# Designing a minibinder against a cupredoxin domain

The surface this binder covers is a patch of loops, bordered by a strand and a short helical stretch, on a cupredoxin domain-containing protein from Actinomycetota. It mixes nonpolar side chains and threonines with acidic groups. All structures and outcomes here come from computation rather than measurement.

Target sequence: MRKTALLALTAASLALAGCGGGDDGGDAPAASGGANIEVEAGDLYFDPESLSASAGEVSVTVNNVGAAEHDFVIEELGDEVVVHAEPGETATGTVTLEAGTYTFYCSVPGHRTTMEGTLEVS

Starting binder: GNKKKKGKTKKEIKKFYRKFYKKFLKTPKKLKKSKKPDKKLIKEIQNIMTEAEIEFYEQFGDDDDEIIEEFEDFMDAMTEIFLKKVLAN

This is the structural model for those sequences.
């Protein structure tokens, strides 16, 4: 917890050896739970501006370190507000997403100009 | 010429806005304890906004109503954030 801030994400595309025999017809896909995405919202920015998630139920956490309120809105879902965070708040919302490319932004007036990004769901 | 200018891509506009909000955030924190802007701080904010306006029109022109509206909304958002940062301390 205190010194284990390093998450070793093994993004190696790997031809894992699932084929070493065994008569089970299905690999358990890494049933790694729903996608969790985290984004920092500051004074007129999101960081990062490129996010990715697995299709299905996606948990979106916004850590608002700025002085203004922000939200996380997905344009392709009819401008659905997924989460809203007050200044200094870390807030979480949930949305169900099919595979695709989505645009996220902050809908607070004037913020979208610099607070927009891309969410790729696969 | 009536050809499109090269300075209107979304990335160039976003880069412009990030440059100017950083200047805005560096404005002195004179009002931390008083919670009221004095005339000097208000003048500094007005100068930053004027500079942003001049540079915006120099780079992007004044013939695209959509980006002008976005600029005005952004300037309002910058001002609101500044006031909140000044008053939060």
């Amino acid at each position: 917890m205190r010194k284990t801030a390093l998450l070793a994400l093994t993004a190696a595309s790997l031809a894992l050896a699932g084929c070493g025999g065994g008569d089970d017809g299905g690999d358990a896909p890494a049933a790694s739970g729903g996608a969790n995405i985290e984004v920092e919202a500051g004074d007129l920015y999101f960081d990062p501006e490129s996010l990715s998630a697995s299709a299905g139920e996606v948990s979106v956490t916004v850590n608002n370190v700025g002085a203004a309120e922000h939200d996380f809105v997905i344009e392709e879902l009819g401008d659905e507000v997924v989460v809203h965070a007050e200044p200094g708040e870390t807030a979480t919302g949930t949305v169900t997403l099919e595979a695709g490319t989505y645009t996220f932004y902050c809908s607070v007036p004037g913020h979208r100009t610099t607070m927009e990004g891309t969410l790729e769901v696969s | 010429g009536n050809k499109k200018k090269k300075g209107k891509t979304k990335k160039e506009i976003k880069k412009f806005y990030r440059k100017f909000y950083k200047k805005f955030l560096k404005t002195p924190k004179k009002l931390k304890k008083s919670k009221k802007p004095d005339k000097k701080l208000i003048k500094e904010i007005q100068n930053i906004m004027t500079e942003a306006e001049i540079e915006f029109y120099e780079q992007f022109g004044d013939d695209d109503d959509e980006i002008i509206e976005e600029f005005e909304d952004f300037m309002d958002a910058m001002t609101e954030i500044f006031l909140k940062k000044v008053l939060a301390n």

The 89-residue binder meets the target with helices 1 and 3. Each candidate adds mutations to the parent sequence, meaning the best binder so far, and is compared with it.

## K14E, R18E, A77G and I81E

Binder K14 and R18 form salt bridges with target E49, A77 rests on target G110, and I81 lies against target D43, L44 and A68. What do three glutamates and a glycine do here?

Prediction: Affinity is far lower, and the binder cannot be placed reliably. Acids facing target E49 and D43 probably repel, though no mutation is tested alone.

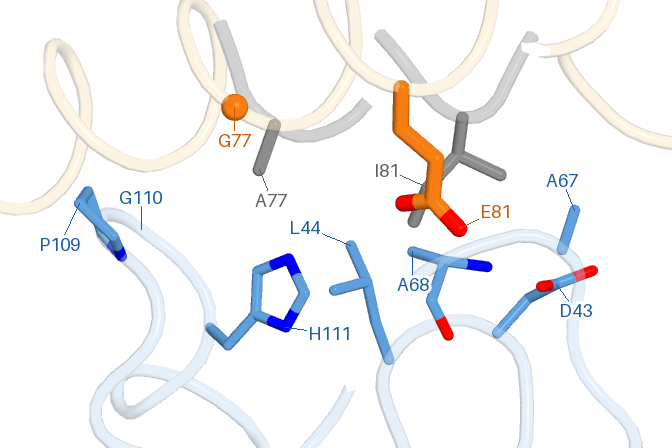
I81E and A77G laid onto the parent's pose near target D43, L44 and G110, with old side chains gray, new ones orange and target residues blue. Throughout, dashed lines are the polar contacts of just the one model drawn; the text follows the consensus of the predictions, so the two can differ.

## E70L, F74W, I81N and K84R

Binder E70 grazes target T113, F74 contacts target L44, T113 and T114, I81 meets target D43, L44 and A68, and K84 touches target A67. How does this set compare?

Prediction: The candidate scores about level with the parent sequence, which stays. W74 hydrogen-bonds to target T114, and N81 to target D43 and the A68 backbone, but both leave L44. Polar gains may offset nonpolar losses.

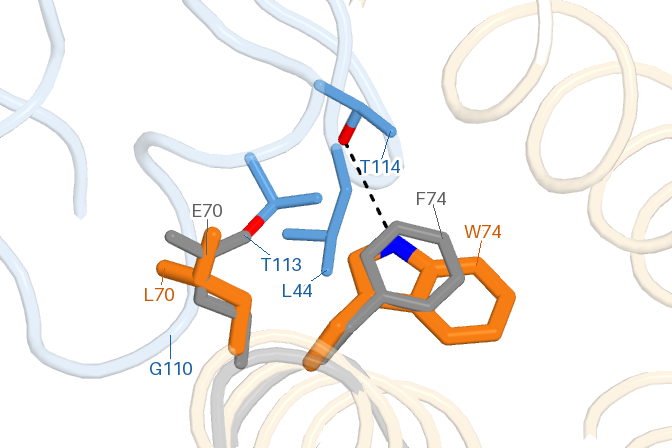
F74W and E70L near target L44, T113 and T114, with the old binder laid onto the new pose.

## Y21A

Binder Y21, in helix 1, lies against target D43, L44 and Y45 and hydrogen-bonds to the D43 backbone. What happens without its ring?

Prediction: Affinity is much higher, and Y21A enters the parent sequence. A21 keeps only the contact with target L44. Binder D73 now reaches target P109, while binder Y17 and F74 leave target T114. Despite its contacts, the tyrosine may have kept the helices from seating well.

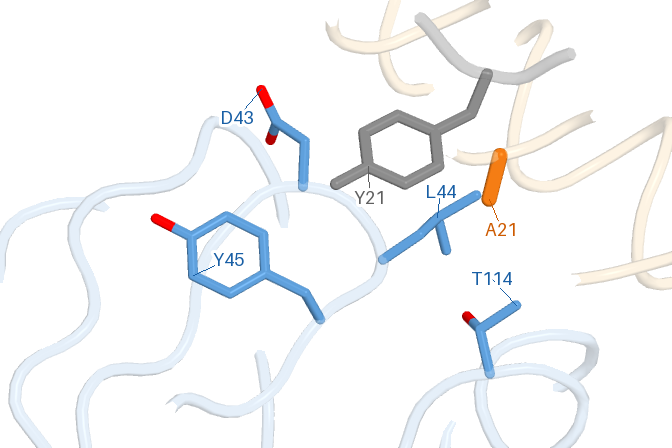
Y21A beside target D43, L44, Y45 and T114.

## L25N

Binder L25, further along helix 1, leans on target D43. How does a polar amide fare there?

Prediction: It is expected to hurt badly. N25 hydrogen-bonds to the target D43 backbone and touches Y45, but the binder shifts position. The new bond may not repay the loss of leucine's nonpolar surface and helical preference.

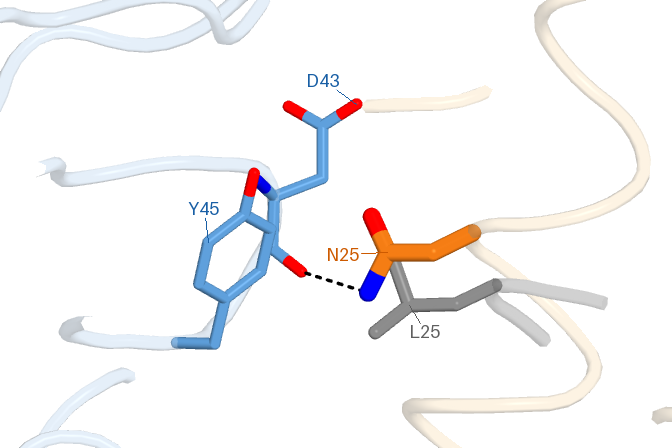
L25N beside target D43 and Y45.

## E55K

Binder E55, in helix 2, has no consistent contact with the target. Does reversing its charge matter?

Prediction: Affinity is far lower. K55 also stays clear of the target. Elsewhere, binder D73 loses target P109, while binder R18 and M78 gain target T114 and L44, respectively. These contacts do not explain so large a drop.

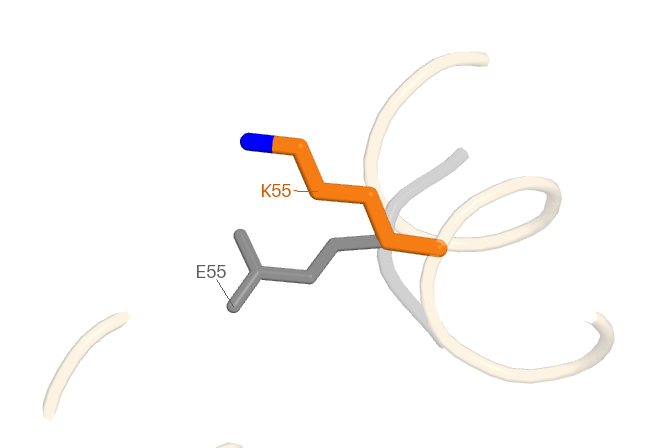
E55K, with no target residue near enough to draw.

## Y17H, A21W, I81M and K84W

Binder Y17 touches target T113, A21 touches target L44, I81 meets target D43, L44 and A68, and K84 touches target A67. What follows from a set with two tryptophans?

Prediction: Binding is expected to weaken sharply, and no dependable binding position emerges. Restoring bulk at binder position 21 is one plausible cause.

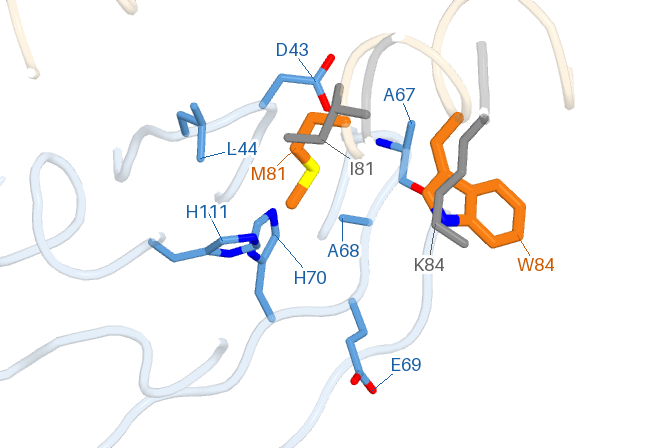
I81M and K84W laid onto the parent's pose near target D43, L44, A67 and A68.

## K22R

Binder K22, in helix 1, makes no lasting target contact. What does arginine do in its place?

Prediction: Affinity is essentially unchanged, and the mutation is not kept. R22 preserves the charge and likewise forms no regular contact, which probably explains the tie.

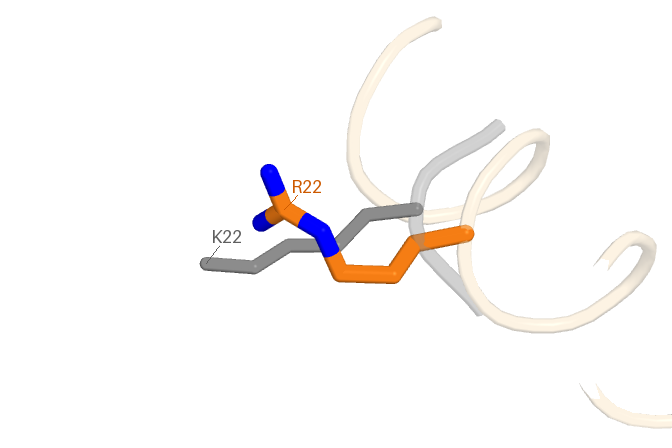
K22R, with no target residue within drawing range.

## Y17V, F74Y, A77Q and I81L

Binder Y17 and F74 share target T113, F74 and I81 share target L44, and A77 sits on target G110. How does reshaping this cluster turn out?

Prediction: The candidate scores far below the parent sequence, and its placement is uncertain. Glutamine may crowd target G110, although the other mutations could contribute.

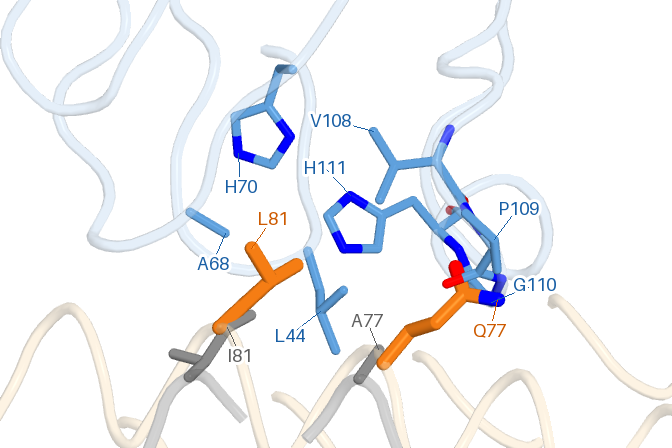
I81L and A77Q laid onto the parent's pose near target L44, A68 and G110.

## Y17S, D73M, F74N and K84Y

Binder Y17 contacts target T113, D73 target P109, F74 target L44 and T113, and K84 target A67. What is the net effect of these swaps?

Prediction: Affinity is much lower. M73 adds target G110 and N74 hydrogen-bonds to its backbone, but N74 misses target L44 and S17 only brushes the target threonines. Losing both aromatic rings there may outweigh the gains.

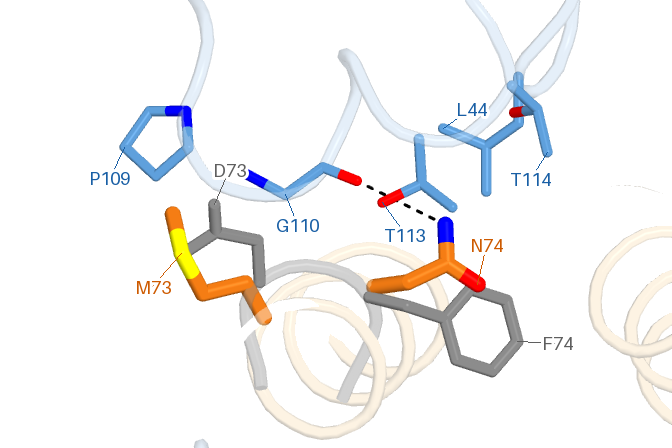
F74N and D73M near target L44, P109, G110 and T113, with the old binder laid onto the new pose.

## K14R, Y17F, E70K and F74W

In the parent sequence, K14 pairs with target E116. Binder Y17, E70 and F74 surround target T113, with F74 also on target L44. How do three similar side chains and a charge reversal fare?

Prediction: They are expected to hurt greatly. W74 hydrogen-bonds to target T114, and R14 takes over target E49 from binder R18. K70 hardly reaches target T113, and binder D73 loses target P109. The rearranged charges may be responsible.

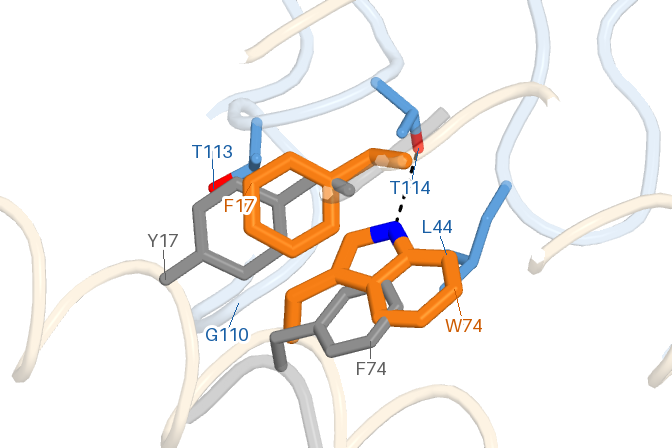
F74W and Y17F near target L44, T113 and T114.

## Y17F, R18K, A21M and I81L

Binder Y17 touches target T113, R18 pairs with target E49, and A21 and I81 both contact target L44. What happens when each keeps its broad chemical character?

Prediction: Affinity is far lower. K18 retains the salt bridge and M21 adds target T114, but L81 trades target L44 and A68 for A67. Binder E70 and F74 lose target T113, and D73 loses target P109, suggesting that helix 3 sits less snugly.

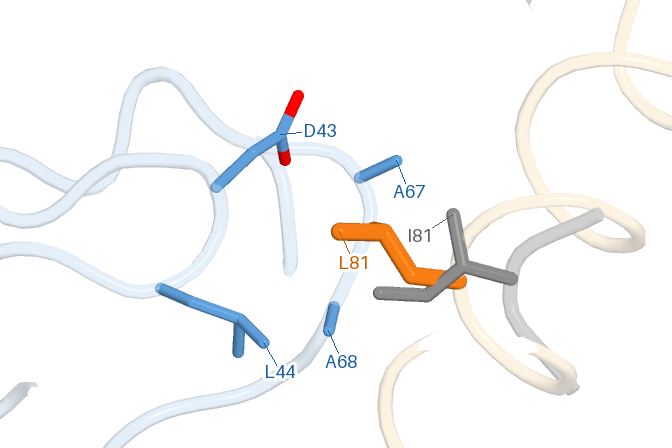
I81L near target D43, L44, A67 and A68, with the old binder laid onto the new pose.

## A77N

Binder A77, in helix 3, presents its methyl group to target G110. What does asparagine do there?

Prediction: This one mutation is expected to weaken binding severely, leaving no trustworthy model of the complex. Glycine lets a helix approach closely, so there is probably little room for a larger, polar group.

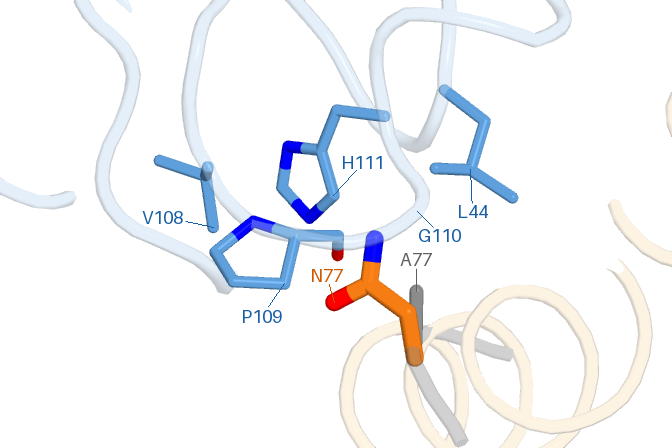
A77N laid onto the parent's pose near target P109, G110 and H111.

## K14R, A21L, E70L and A77H

Binder K14 pairs with target E116, while A21, E70 and A77 touch target L44, T113 and G110, respectively. Where does this combination rank?

Prediction: It scores well below the parent sequence, by a large margin, with the binding position unresolved. Enlarging both alanines may hold the helices off the target.

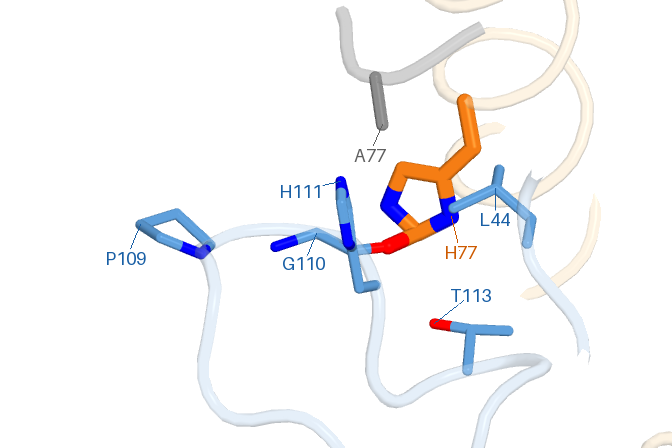
A77H near target L44, P109, G110 and H111.

## K14A, L25H, F74S and I81L

Binder K14 pairs with target E116, L25 touches target D43, and F74 and I81 flank target L44. How does the interface respond?

Prediction: Affinity is much lower, and no reliable arrangement is found. Losing a charge, a ring and a leucine together probably removes too much support.

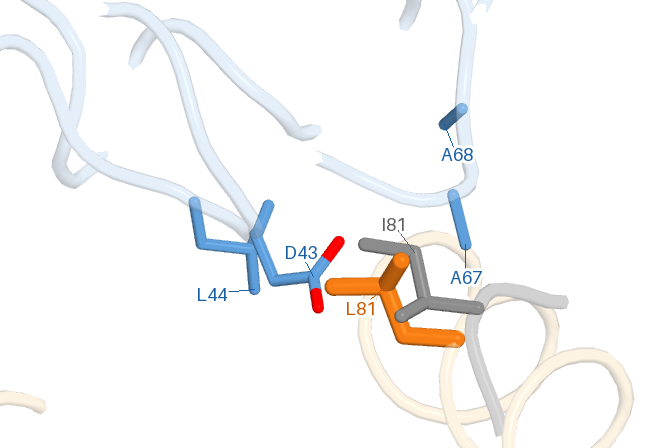
I81L laid onto the parent's pose near target D43, L44 and A68.

## K14R, Y17S, R18L and D73F

Binder K14 and R18 form salt bridges with target E116 and E49, Y17 touches target T113, and D73 touches target P109. What does this set do?

Prediction: It is expected to weaken binding substantially. R14 and L18 settle on target T113 and T114, while S17 and F73 make only glancing contacts. The loss of both salt bridges is a likely contributor.

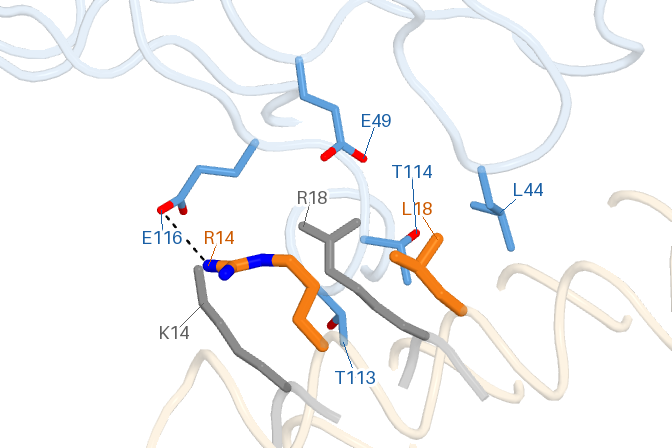
K14R and R18L near target E49, T113, T114 and E116.

## K22R, P28S, E80I and K84I

Binder K22, P28 and E80 lack regular target contacts, and K84 touches target A67. What comes of changing these peripheral positions?

Prediction: Affinity is higher, and the candidate becomes the parent sequence. I84 keeps target A67, S28 skims target D43 as binder L25 leaves it, and R22 and I80 remain out of steady contact. Isoleucine may suit the nonpolar A67, or serine may regularize helix 1. K22R alone made little difference, but the credit cannot be assigned.

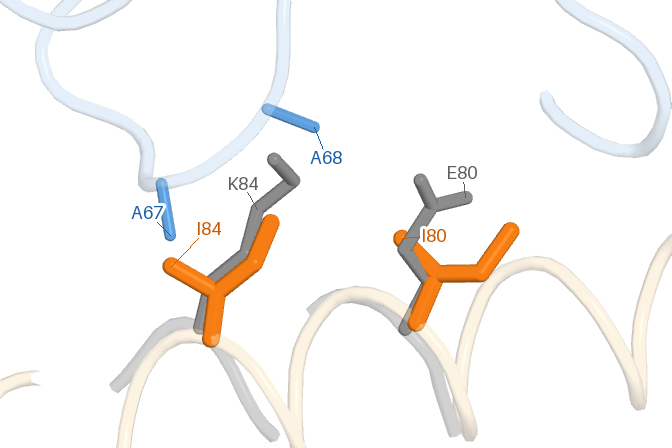
K84I and E80I near target A67 and A68.

## What this target wants from a binder

The best design carries Y21A, K22R, P28S, E80I and K84I. Its interface is modelled with confidence, and its predicted affinity is far higher than at the start.

Final binder: GNKKKKGKTKKEIKKFYRKFARKFLKTSKKLKKSKKPDKKLIKEIQNIMTEAEIEFYEQFGDDDDEIIEEFEDFMDAMTIIFLIKVLAN

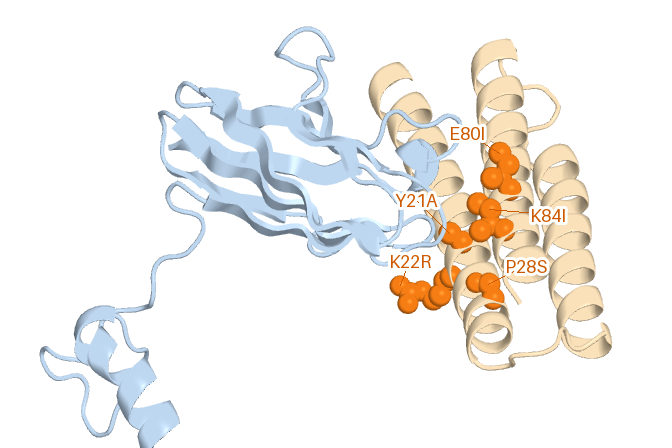
The final complex, with the target pale blue, the binder pale orange and side chains changed from the start as orange spheres.

The predictions favor alanine at binder positions 21 and 77, which end up against target T114 and G110. Around them, they favor keeping aromatic Y17 and F74 on target T113, and nonpolar L25, I81 and I84 on target Y45, L44 and A67, respectively. Basic binder residues R18 and K85 complement target E49 and D43, while binder E70 and D73 touch target T113 and P109.

The evidence is firmest at binder positions 21, 25, 55 and 77, where single mutations have large effects, and most other preferences are inferred from combinations or retained contacts. The predictions argue against bulk at 21 or 77, asparagine at 25, lysine at 55 and, less directly, acids facing the target's acids. A new hydrogen bond is not enough to raise predicted affinity, and the largest gain comes from making a side chain smaller.